A histidine sits on a helix of the target, flanked by an aspartate and small nonpolar residues, with a strand nearby. The target is a phosphotransferase enzyme family protein from Thermomonospora echinospora, possibly a single domain of it, and the binder is a nanobody. Nothing here is measured: all structures and outcomes are computed predictions.

Target sequence: MSIPSDPLTERERQAVLLAHDVHDHLLHWLTRHGVACPLVVSPFVDATGQPSVLLRLNSPAARTLLRALTLPAPPSNPRNVQRRDSF

Starting nanobody: QVQLQESGGGVVGPGGSLRLACAFSGRIPSRFGIAWFRQTPGEERDFVAAISLSDGGTSYGDFVEGRFTITRDNAKNTVNLQMNFLKPEDTADYYCAAGIILNGRPYFLYWGQGTQVTVSS

The two are predicted to dock like this:
């Protein structure tokens, strides 16, 4: 097990926590869509000092993301109904 | 904001026992684990033991050889390291750390200040 000798900076800690949250949520989302992915979310601090992440997706996961980003918005529900009457 | 504070270090003779405690202030999510490390001057930190806050699973460094036991006291927000049959080689600064697993590897995000254990003949 590789153990760092120095503590993380605050920005590095923020990046790790962000990466963990992204990994957790994205993995659950992919699982709900039936997609297996050896998901990697790599934390880093960019050149401007901001916490950042890199995502590695396999092809099925990337296609699932693309479909979600390009789907039409669902039809809006009529106001004041929990169920639609037949028109 | 997580703060960790070690206590329980001291001086004992060979074969003696000490019990270290790692107290947390602030909320630590259950996805974290608590680990103990030790360090001698000029060397890298060595892994001693870890416990998962979610399922209580434990692990130990090879040099422990069954002599140490890590436990959690949920009521007191502490993790304890019982150290038995201490040897001069166990002399070190002992640190606790809180960490998470990301991409299959541990990241230790918060560290205590350390407590000295000295085993002298």

Numbering is sequential along each chain, with no antibody scheme. At the start, binder Arg31 in CDR1 meets target His20 and Asp21. CDR3 runs along that helix, from target Arg13 to His23, and reaches the strand at Val40 and Val41. Framework residues cover the target's N-terminal loop. Each variant is made from, and compared with, the best design so far.

## Variant 1

Problem: Is Asn103Tyr + Tyr107His + Tyr110Arg predicted to help or hurt binding?

Solution: It hurts badly, and no reliable complex emerges. In CDR3, Asn103 hydrogen-bonds to the backbone of target Val41, Tyr107 rests on target Val16, and Tyr110 lies against target Arg13. An arginine at 110 could repel Arg13, but the replacements cannot be judged separately.

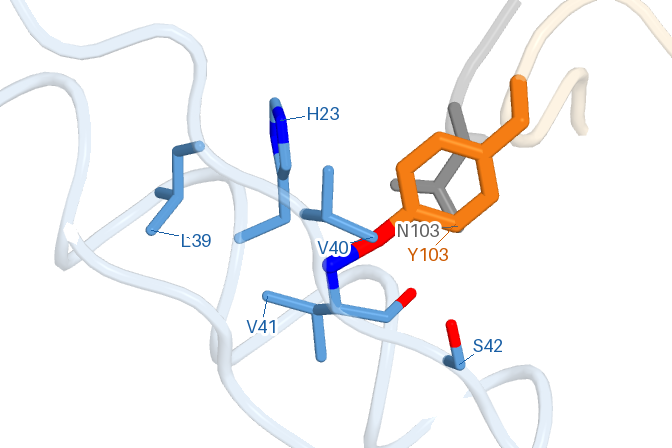
Asn103Tyr near target His23, Val40 and Val41, with the old side chain gray, the new one orange and target residues blue. In every panel, a dashed line is a polar contact in that particular model; the text counts only contacts that most of the models share.

## Variant 2

Problem: Determine whether Arg31Glu + Ile101Tyr + Tyr110Ser retains, exceeds or falls short of the predicted binding of the best design so far.

Solution: It falls short, and its placement is uncertain. Arg31 forms a salt bridge with target Asp21, which glutamate would probably repel. Serine also removes the ring beside target Arg13, while Ile101 only grazes target His20 to begin with.

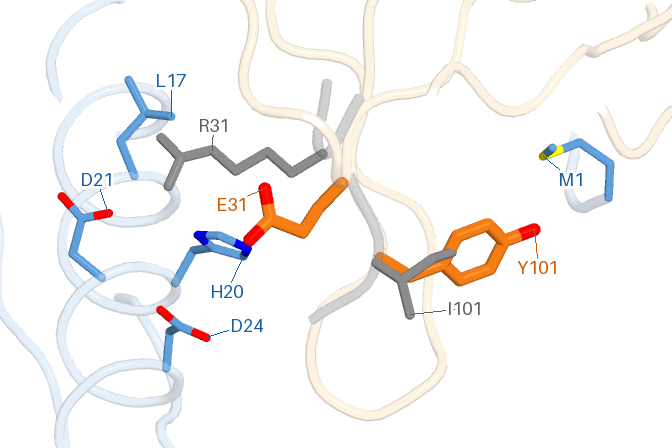
Arg31Glu and Ile101Tyr with target Leu17, His20 and Asp21.

## Variant 3

Problem: Is Arg31Lys + Leu109Arg + Tyr110Phe expected to be affinity-enhancing or affinity-reducing?

Solution: Strongly reducing, with no dependable pose. Lysine keeps the charge at 31 and phenylalanine the ring at 110. The likeliest suspect is Leu109Arg, which puts a positive charge where leucine fits against target Arg13, Val16 and Leu17.

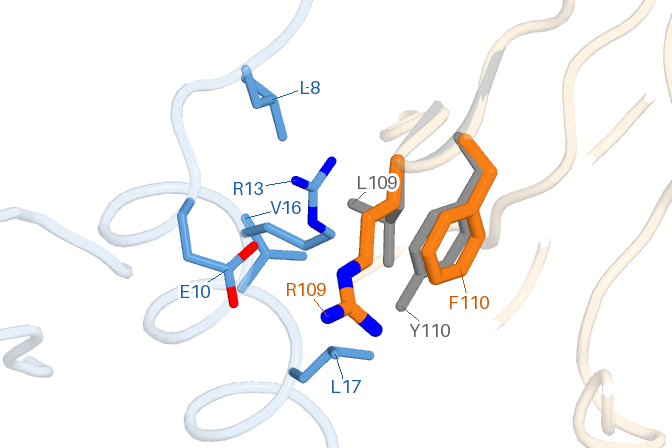
Leu109Arg and Tyr110Phe, overlaid on the earlier pose, with target Arg13, Val16 and Leu17.

## Variant 4

Problem: In the computational model, does Ile101Tyr + Phe108Ile + Leu109Tyr tighten or loosen the complex?

Solution: It loosens it. Tyr109 adds contact with target Leu8 and further hydrogen bonds to the helix backbone, and framework residues newly engage target Ile3 and Ser5. However, Ile108 only brushes target Ile3, where phenylalanine sat firmly, and Tyr110 leaves target Arg13. Tyr101 stays marginal. Extra hydrogen bonds evidently need not mean a better design.

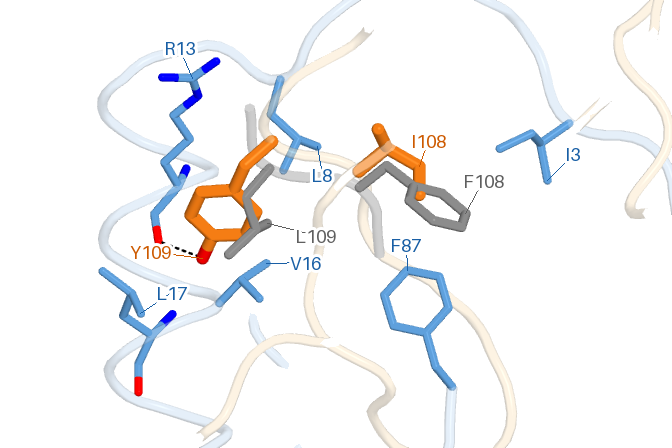
Leu109Tyr and Phe108Ile with target Ile3, Leu8, Arg13 and Leu17.

## Variant 5

Problem: Does Leu109Phe help or hurt predicted binding?

Solution: It helps, and becomes the best design so far. Phe109 keeps leucine's contacts with target Arg13, Val16 and Leu17, including the backbone hydrogen bond to Arg13, and also reaches target Leu8. The larger nonpolar side chain probably fills the space between helix and loop more completely.

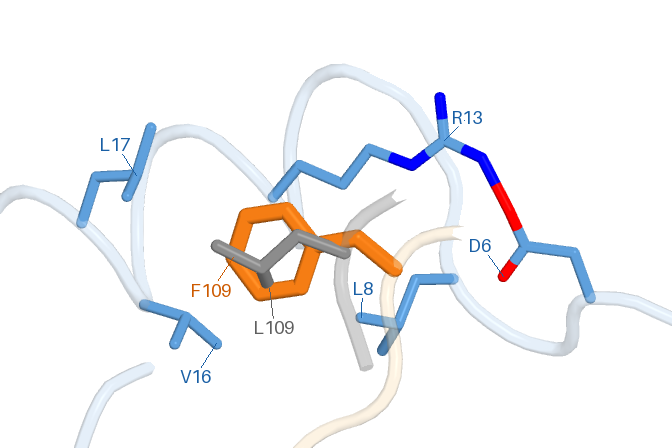
Leu109Phe among target Leu8, Arg13, Val16 and Leu17.

## Variant 6

Problem: Does Asn103Val + Phe108His + Phe109Glu retain, exceed or fall short of the predicted binding of the best design so far?

Solution: It falls far short, without a credible docked position. Glutamate at 109 would bury a charge against target Leu8, Val16 and Leu17, a plausible cause. Asn103, which bonds to the target strand, and Phe108, now just skimming target Leu8, change too, so the blame is uncertain.

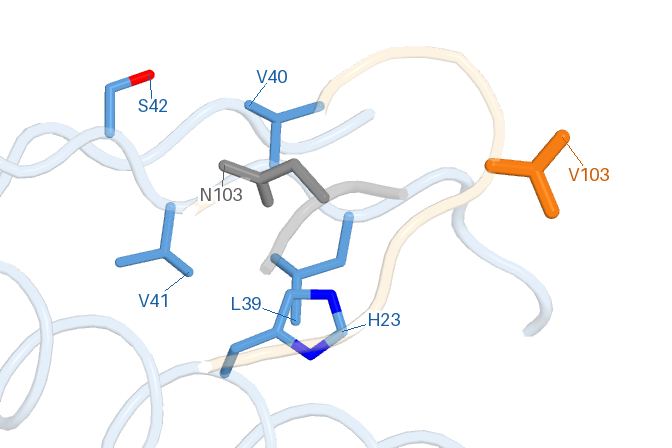
Asn103Val, overlaid on the earlier pose, beside target Val40 and Val41.

## Variant 7

Problem: Should Tyr110Asn enhance or reduce affinity?

Solution: It is expected to reduce it. Asparagine hardly reaches target Arg13, and binder Arg31 loses its hydrogen bond to target His20. A broad aromatic ring probably suits arginine's flat, charged end better than a short amide does.

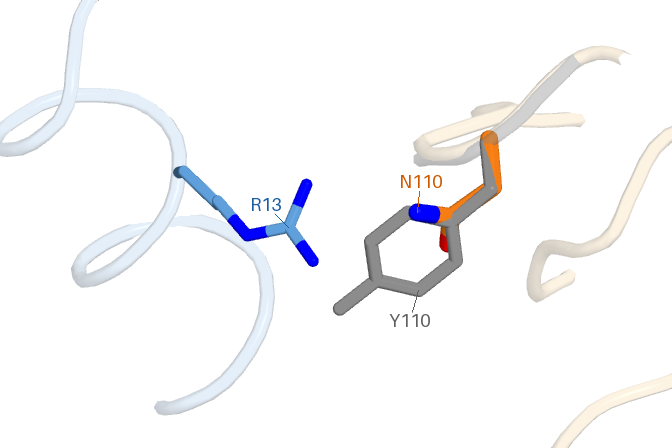
Tyr110Asn beside target Arg13, with the old binder overlaid on the new pose.

## Variant 8

Problem: Does Asn103Gln tighten or loosen the modelled complex?

Solution: It loosens it. Glutamine keeps the contact with target Val40 and the hydrogen bond to the Val41 backbone, and adds packing against target His23 and Val41. These contacts do not explain the decline.

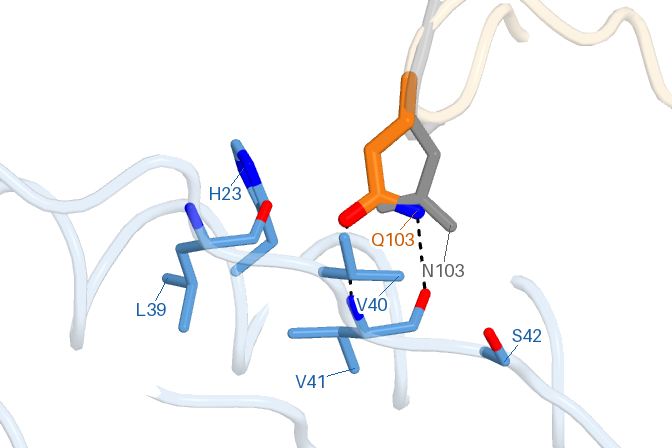
Asn103Gln with target His23, Val40 and Val41.

## Variant 9

Problem: Is Ser54Gly + Asn103Ala + Phe109Leu predicted to help or hurt?

Solution: It hurts. Alanine makes only glancing contact with the target strand, and leucine gives up the ring at 109. The binder shifts, and Arg31 loses both its hydrogen bond to target His20 and its salt bridge to Asp21. Position 54, in CDR2, has no lasting target contact either way.

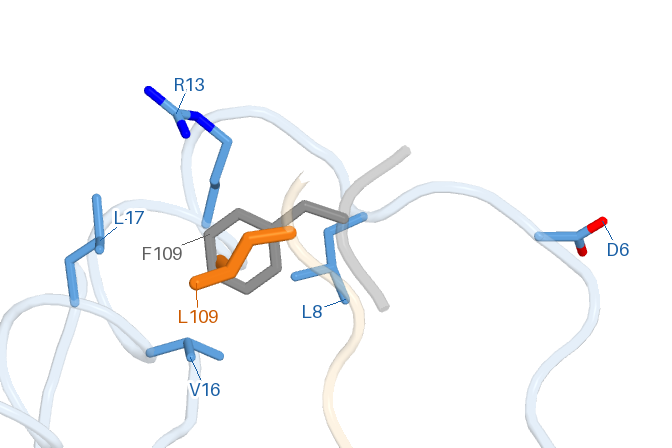
Phe109Leu with target Leu8, Arg13, Val16 and Leu17.

## Variant 10

Problem: Determine whether Pro29Asp + Gly99Tyr + Asn103Met retains, exceeds or falls short of the predicted binding of the best design so far.

Solution: It exceeds it, and all three replacements are carried forward. Met103 lies against target Val40, a sensible nonpolar pairing, though the hydrogen bond to Val41 is gone. Binder Ile100 moves from target Val16 to Leu17, Phe47 gains target Met1, and Arg31 keeps its salt bridge but loses its hydrogen bond to His20. Asp29 and Tyr99 make no steady target contact and might act through loop shape. No single replacement can take the credit.

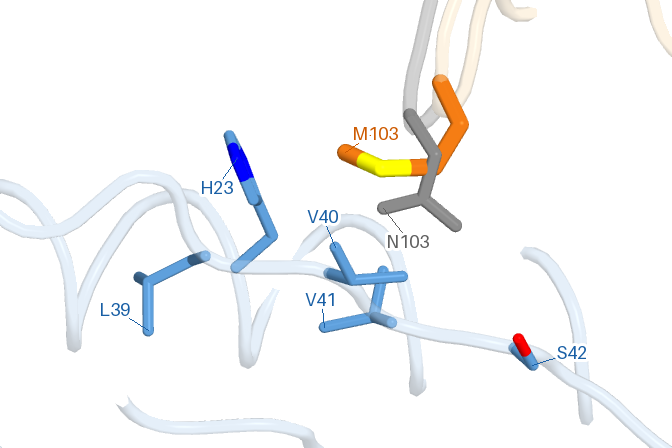
Asn103Met beside target His23, Val40 and Val41.

## Variant 11

Problem: Is Arg31Lys + Ile100Ser + Met103His expected to enhance or reduce affinity?

Solution: To reduce it sharply, leaving no trustworthy pose. Serine removes the nonpolar bulk that covers target Leu17 and His20, histidine puts a polar ring by target Val40, and lysine may pair less well with target Asp21. Any of these could contribute.

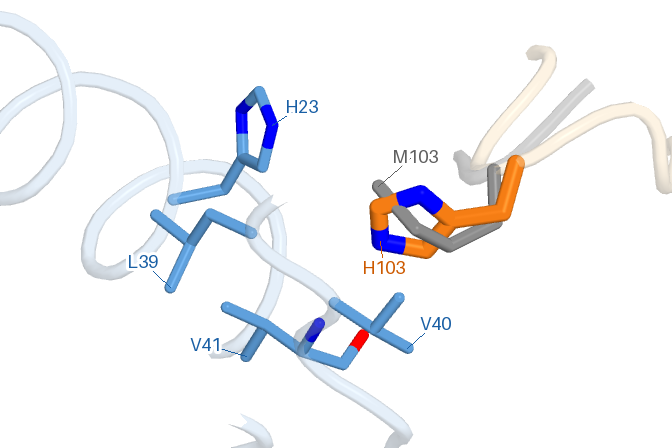
Met103His near target His23, Val40 and Val41.

## Variant 12

Problem: In the model, does Phe32Asp tighten or loosen the complex?

Solution: It loosens it greatly, and the binder finds no reliable position. Phe32, in CDR1, rests on target Leu17. Aspartate offers a small charged group to a nonpolar partner, and losing the ring may also unsettle the binder's own loops.

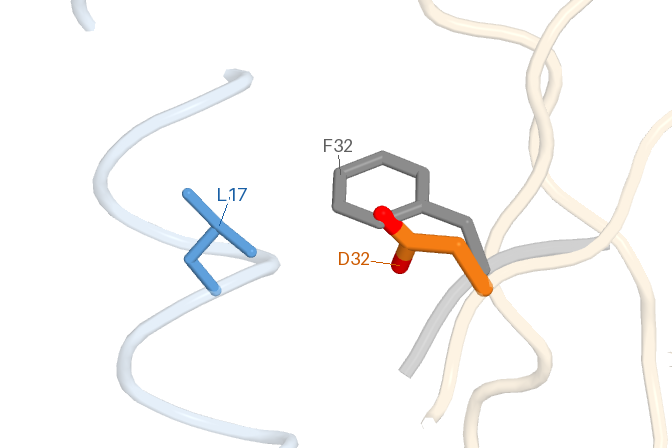
Phe32Asp, overlaid on the earlier pose, next to target Leu17.

## Variant 13

Problem: Does Asp29Pro + Leu102Phe + Phe109Pro help or hurt predicted binding?

Solution: It hurts severely, with no convincing complex. Proline at 109 removes the ring spanning target Leu8 to Leu17 and constrains the CDR3 backbone. Phenylalanine may also crowd the spot that Leu102 occupies between target Ala19 and Pro43. Position 29 merely reverts.

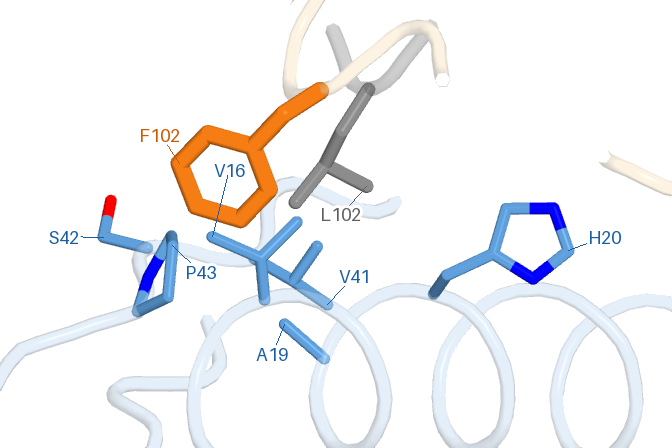
Leu102Phe, overlaid on the earlier pose, with target Ala19, His20 and Pro43.

## Variant 14

Problem: Does Phe109Tyr retain, exceed or fall short of the predicted binding of the best design so far?

Solution: It falls far short, and its docking is uncertain. The only addition is a hydroxyl, which may be costly to bury near target Leu8, Val16 and Leu17. Tyr109 does dock and form hydrogen bonds in variant 4, so it can fit in some settings, but that variant also scores below its parent.

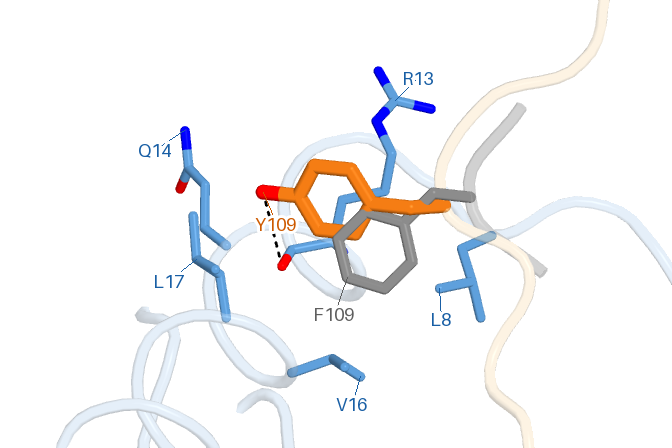
Phe109Tyr with target Leu8, Arg13, Val16 and Leu17.

## Variant 15

Problem: Is Leu102Arg + Tyr107Leu + Phe108Ser expected to be affinity-enhancing or affinity-reducing?

Solution: Reducing. The binder adopts a different pose, in which Arg102 abandons target Ala19 and Pro43, and Ser108 leaves target Ile3. Position 107 trades target Leu8 and Val16 for Glu12 and Pro43, with a backbone hydrogen bond to the latter. Losing nonpolar anchors probably lets CDR3 wander.

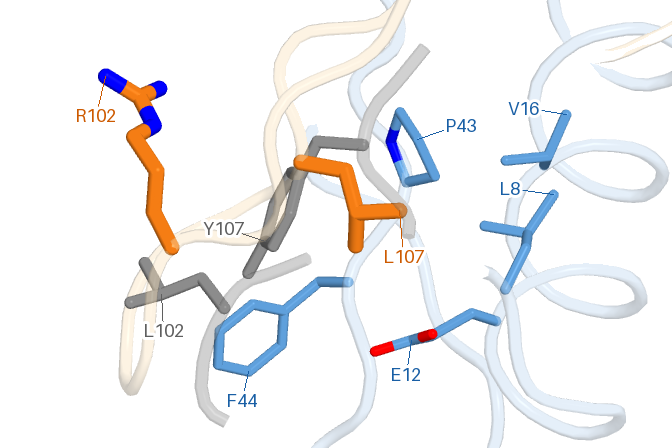
Tyr107Leu and Leu102Arg with target Glu12, Val16 and Pro43, the old binder overlaid on the new pose.

## Variant 16

Problem: Does Arg31Gln tighten or loosen the computed complex?

Solution: It loosens it drastically, and no dependable pose remains. Arg31 lies against target His20 and pairs with Asp21, whereas glutamine is shorter and neutral. This lone replacement suggests that arginine's reach and charge help position the binder. Both lysine variants also fare poorly, though with other replacements present.

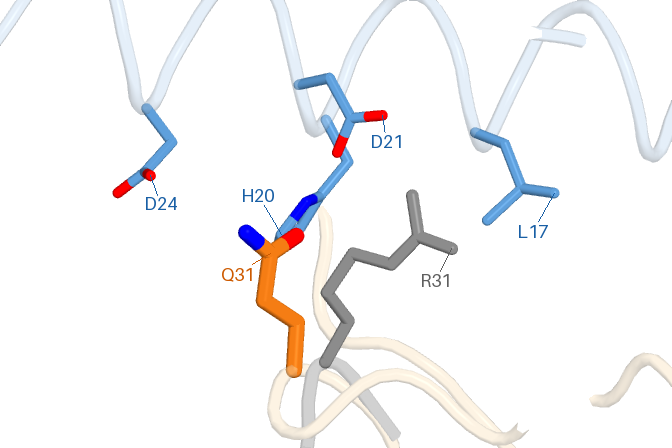
Arg31Gln, overlaid on the earlier pose, near target His20 and Asp21.

## Variant 17

Problem: Is Gly33Ser + Ile101Thr + Phe108Leu predicted to help or hurt?

Solution: It helps, and becomes the best design so far. Leu108 keeps target Ile3, adds Pro7 and forms a backbone-to-backbone hydrogen bond with target Leu8. Binder Tyr99 gains target Ile3, Leu102 gains His20, and Ile100 returns to Val16 from Leu17 and His20. The smaller leucine may let CDR3 settle closer to the N-terminal loop. Ser33 and Thr101 have no steady target contact, but indirect contributions cannot be excluded.

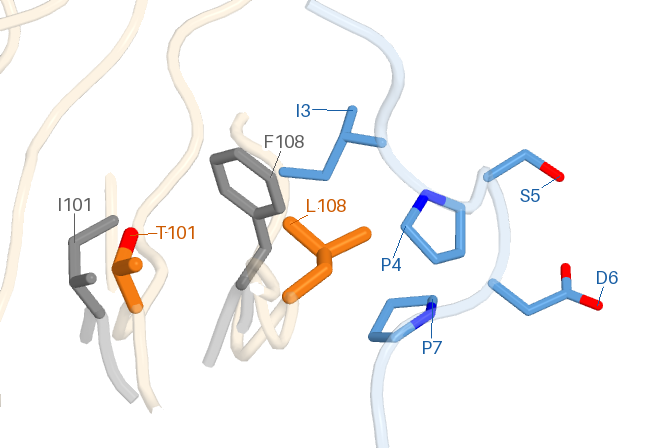
Phe108Leu and Ile101Thr with target Ile3, Ser5 and Pro7.

## Variant 18

Problem: Determine whether Tyr110Leu retains, exceeds or falls short of the predicted binding of the best design so far.

Solution: It falls short. Leucine only grazes target Pro7 and Arg13, while binder Leu102 exchanges target Val41 for His23. Since polar asparagine and nonpolar leucine both do worse here, the ring against Arg13 is probably what matters.

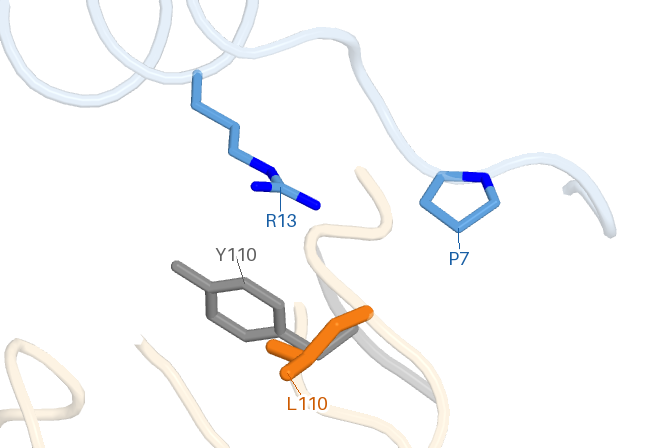
Tyr110Leu beside target Pro7 and Arg13.

## What the target wants

The best design overall is variant 17, carrying Pro29Asp + Gly33Ser + Gly99Tyr + Ile101Thr + Asn103Met + Phe108Leu + Leu109Phe. It is predicted to bind far better than the start, with a confidently modelled interface.

Final sequence: QVQLQESGGGVVGPGGSLRLACAFSGRIDSRFSIAWFRQTPGEERDFVAAISLSDGGTSYGDFVEGRFTITRDNAKNTVNLQMNFLKPEDTADYYCAAYITLMGRPYLFYWGQGTQVTVSS

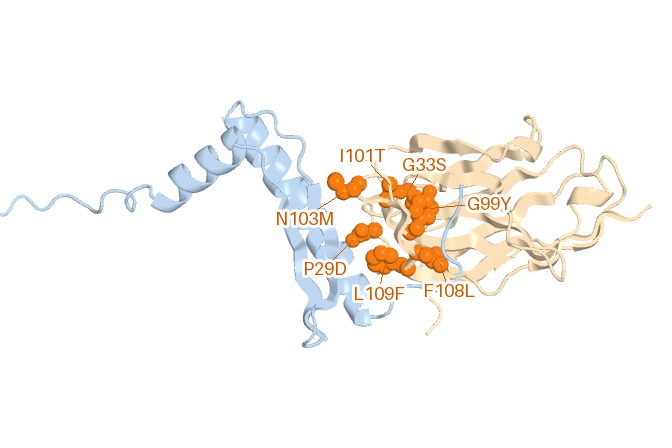
The whole final complex, target pale blue and binder pale orange, with side chains that differ from the start as orange spheres.

The predictions favor a largely nonpolar binding surface with a charged anchor. Single replacements give the clearest support for binder Arg31 at target His20 and Asp21, Phe32 on target Leu17, Phe109 among target Leu8, Arg13, Val16 and Leu17, and Tyr110 against target Arg13.

With less certainty, because they are tested in combinations, the predictions favor nonpolar side chains elsewhere in CDR3: Ile100 and Tyr107 on target Val16, Leu102 between target Ala19 and Pro43, Met103 on the target strand, and Leu108 on target Ile3 and Pro7. Binder Tyr99, Pro106 and framework Phe37, Phe47 and Trp111 complete the cover over the target's N-terminal loop.

The predictions argue against losing the arginine at 31, putting charge at 32 or 109, adding a hydroxyl to Phe109, or removing the ring at 110. They favor a close nonpolar fit over hydrogen bonds added for their own sake.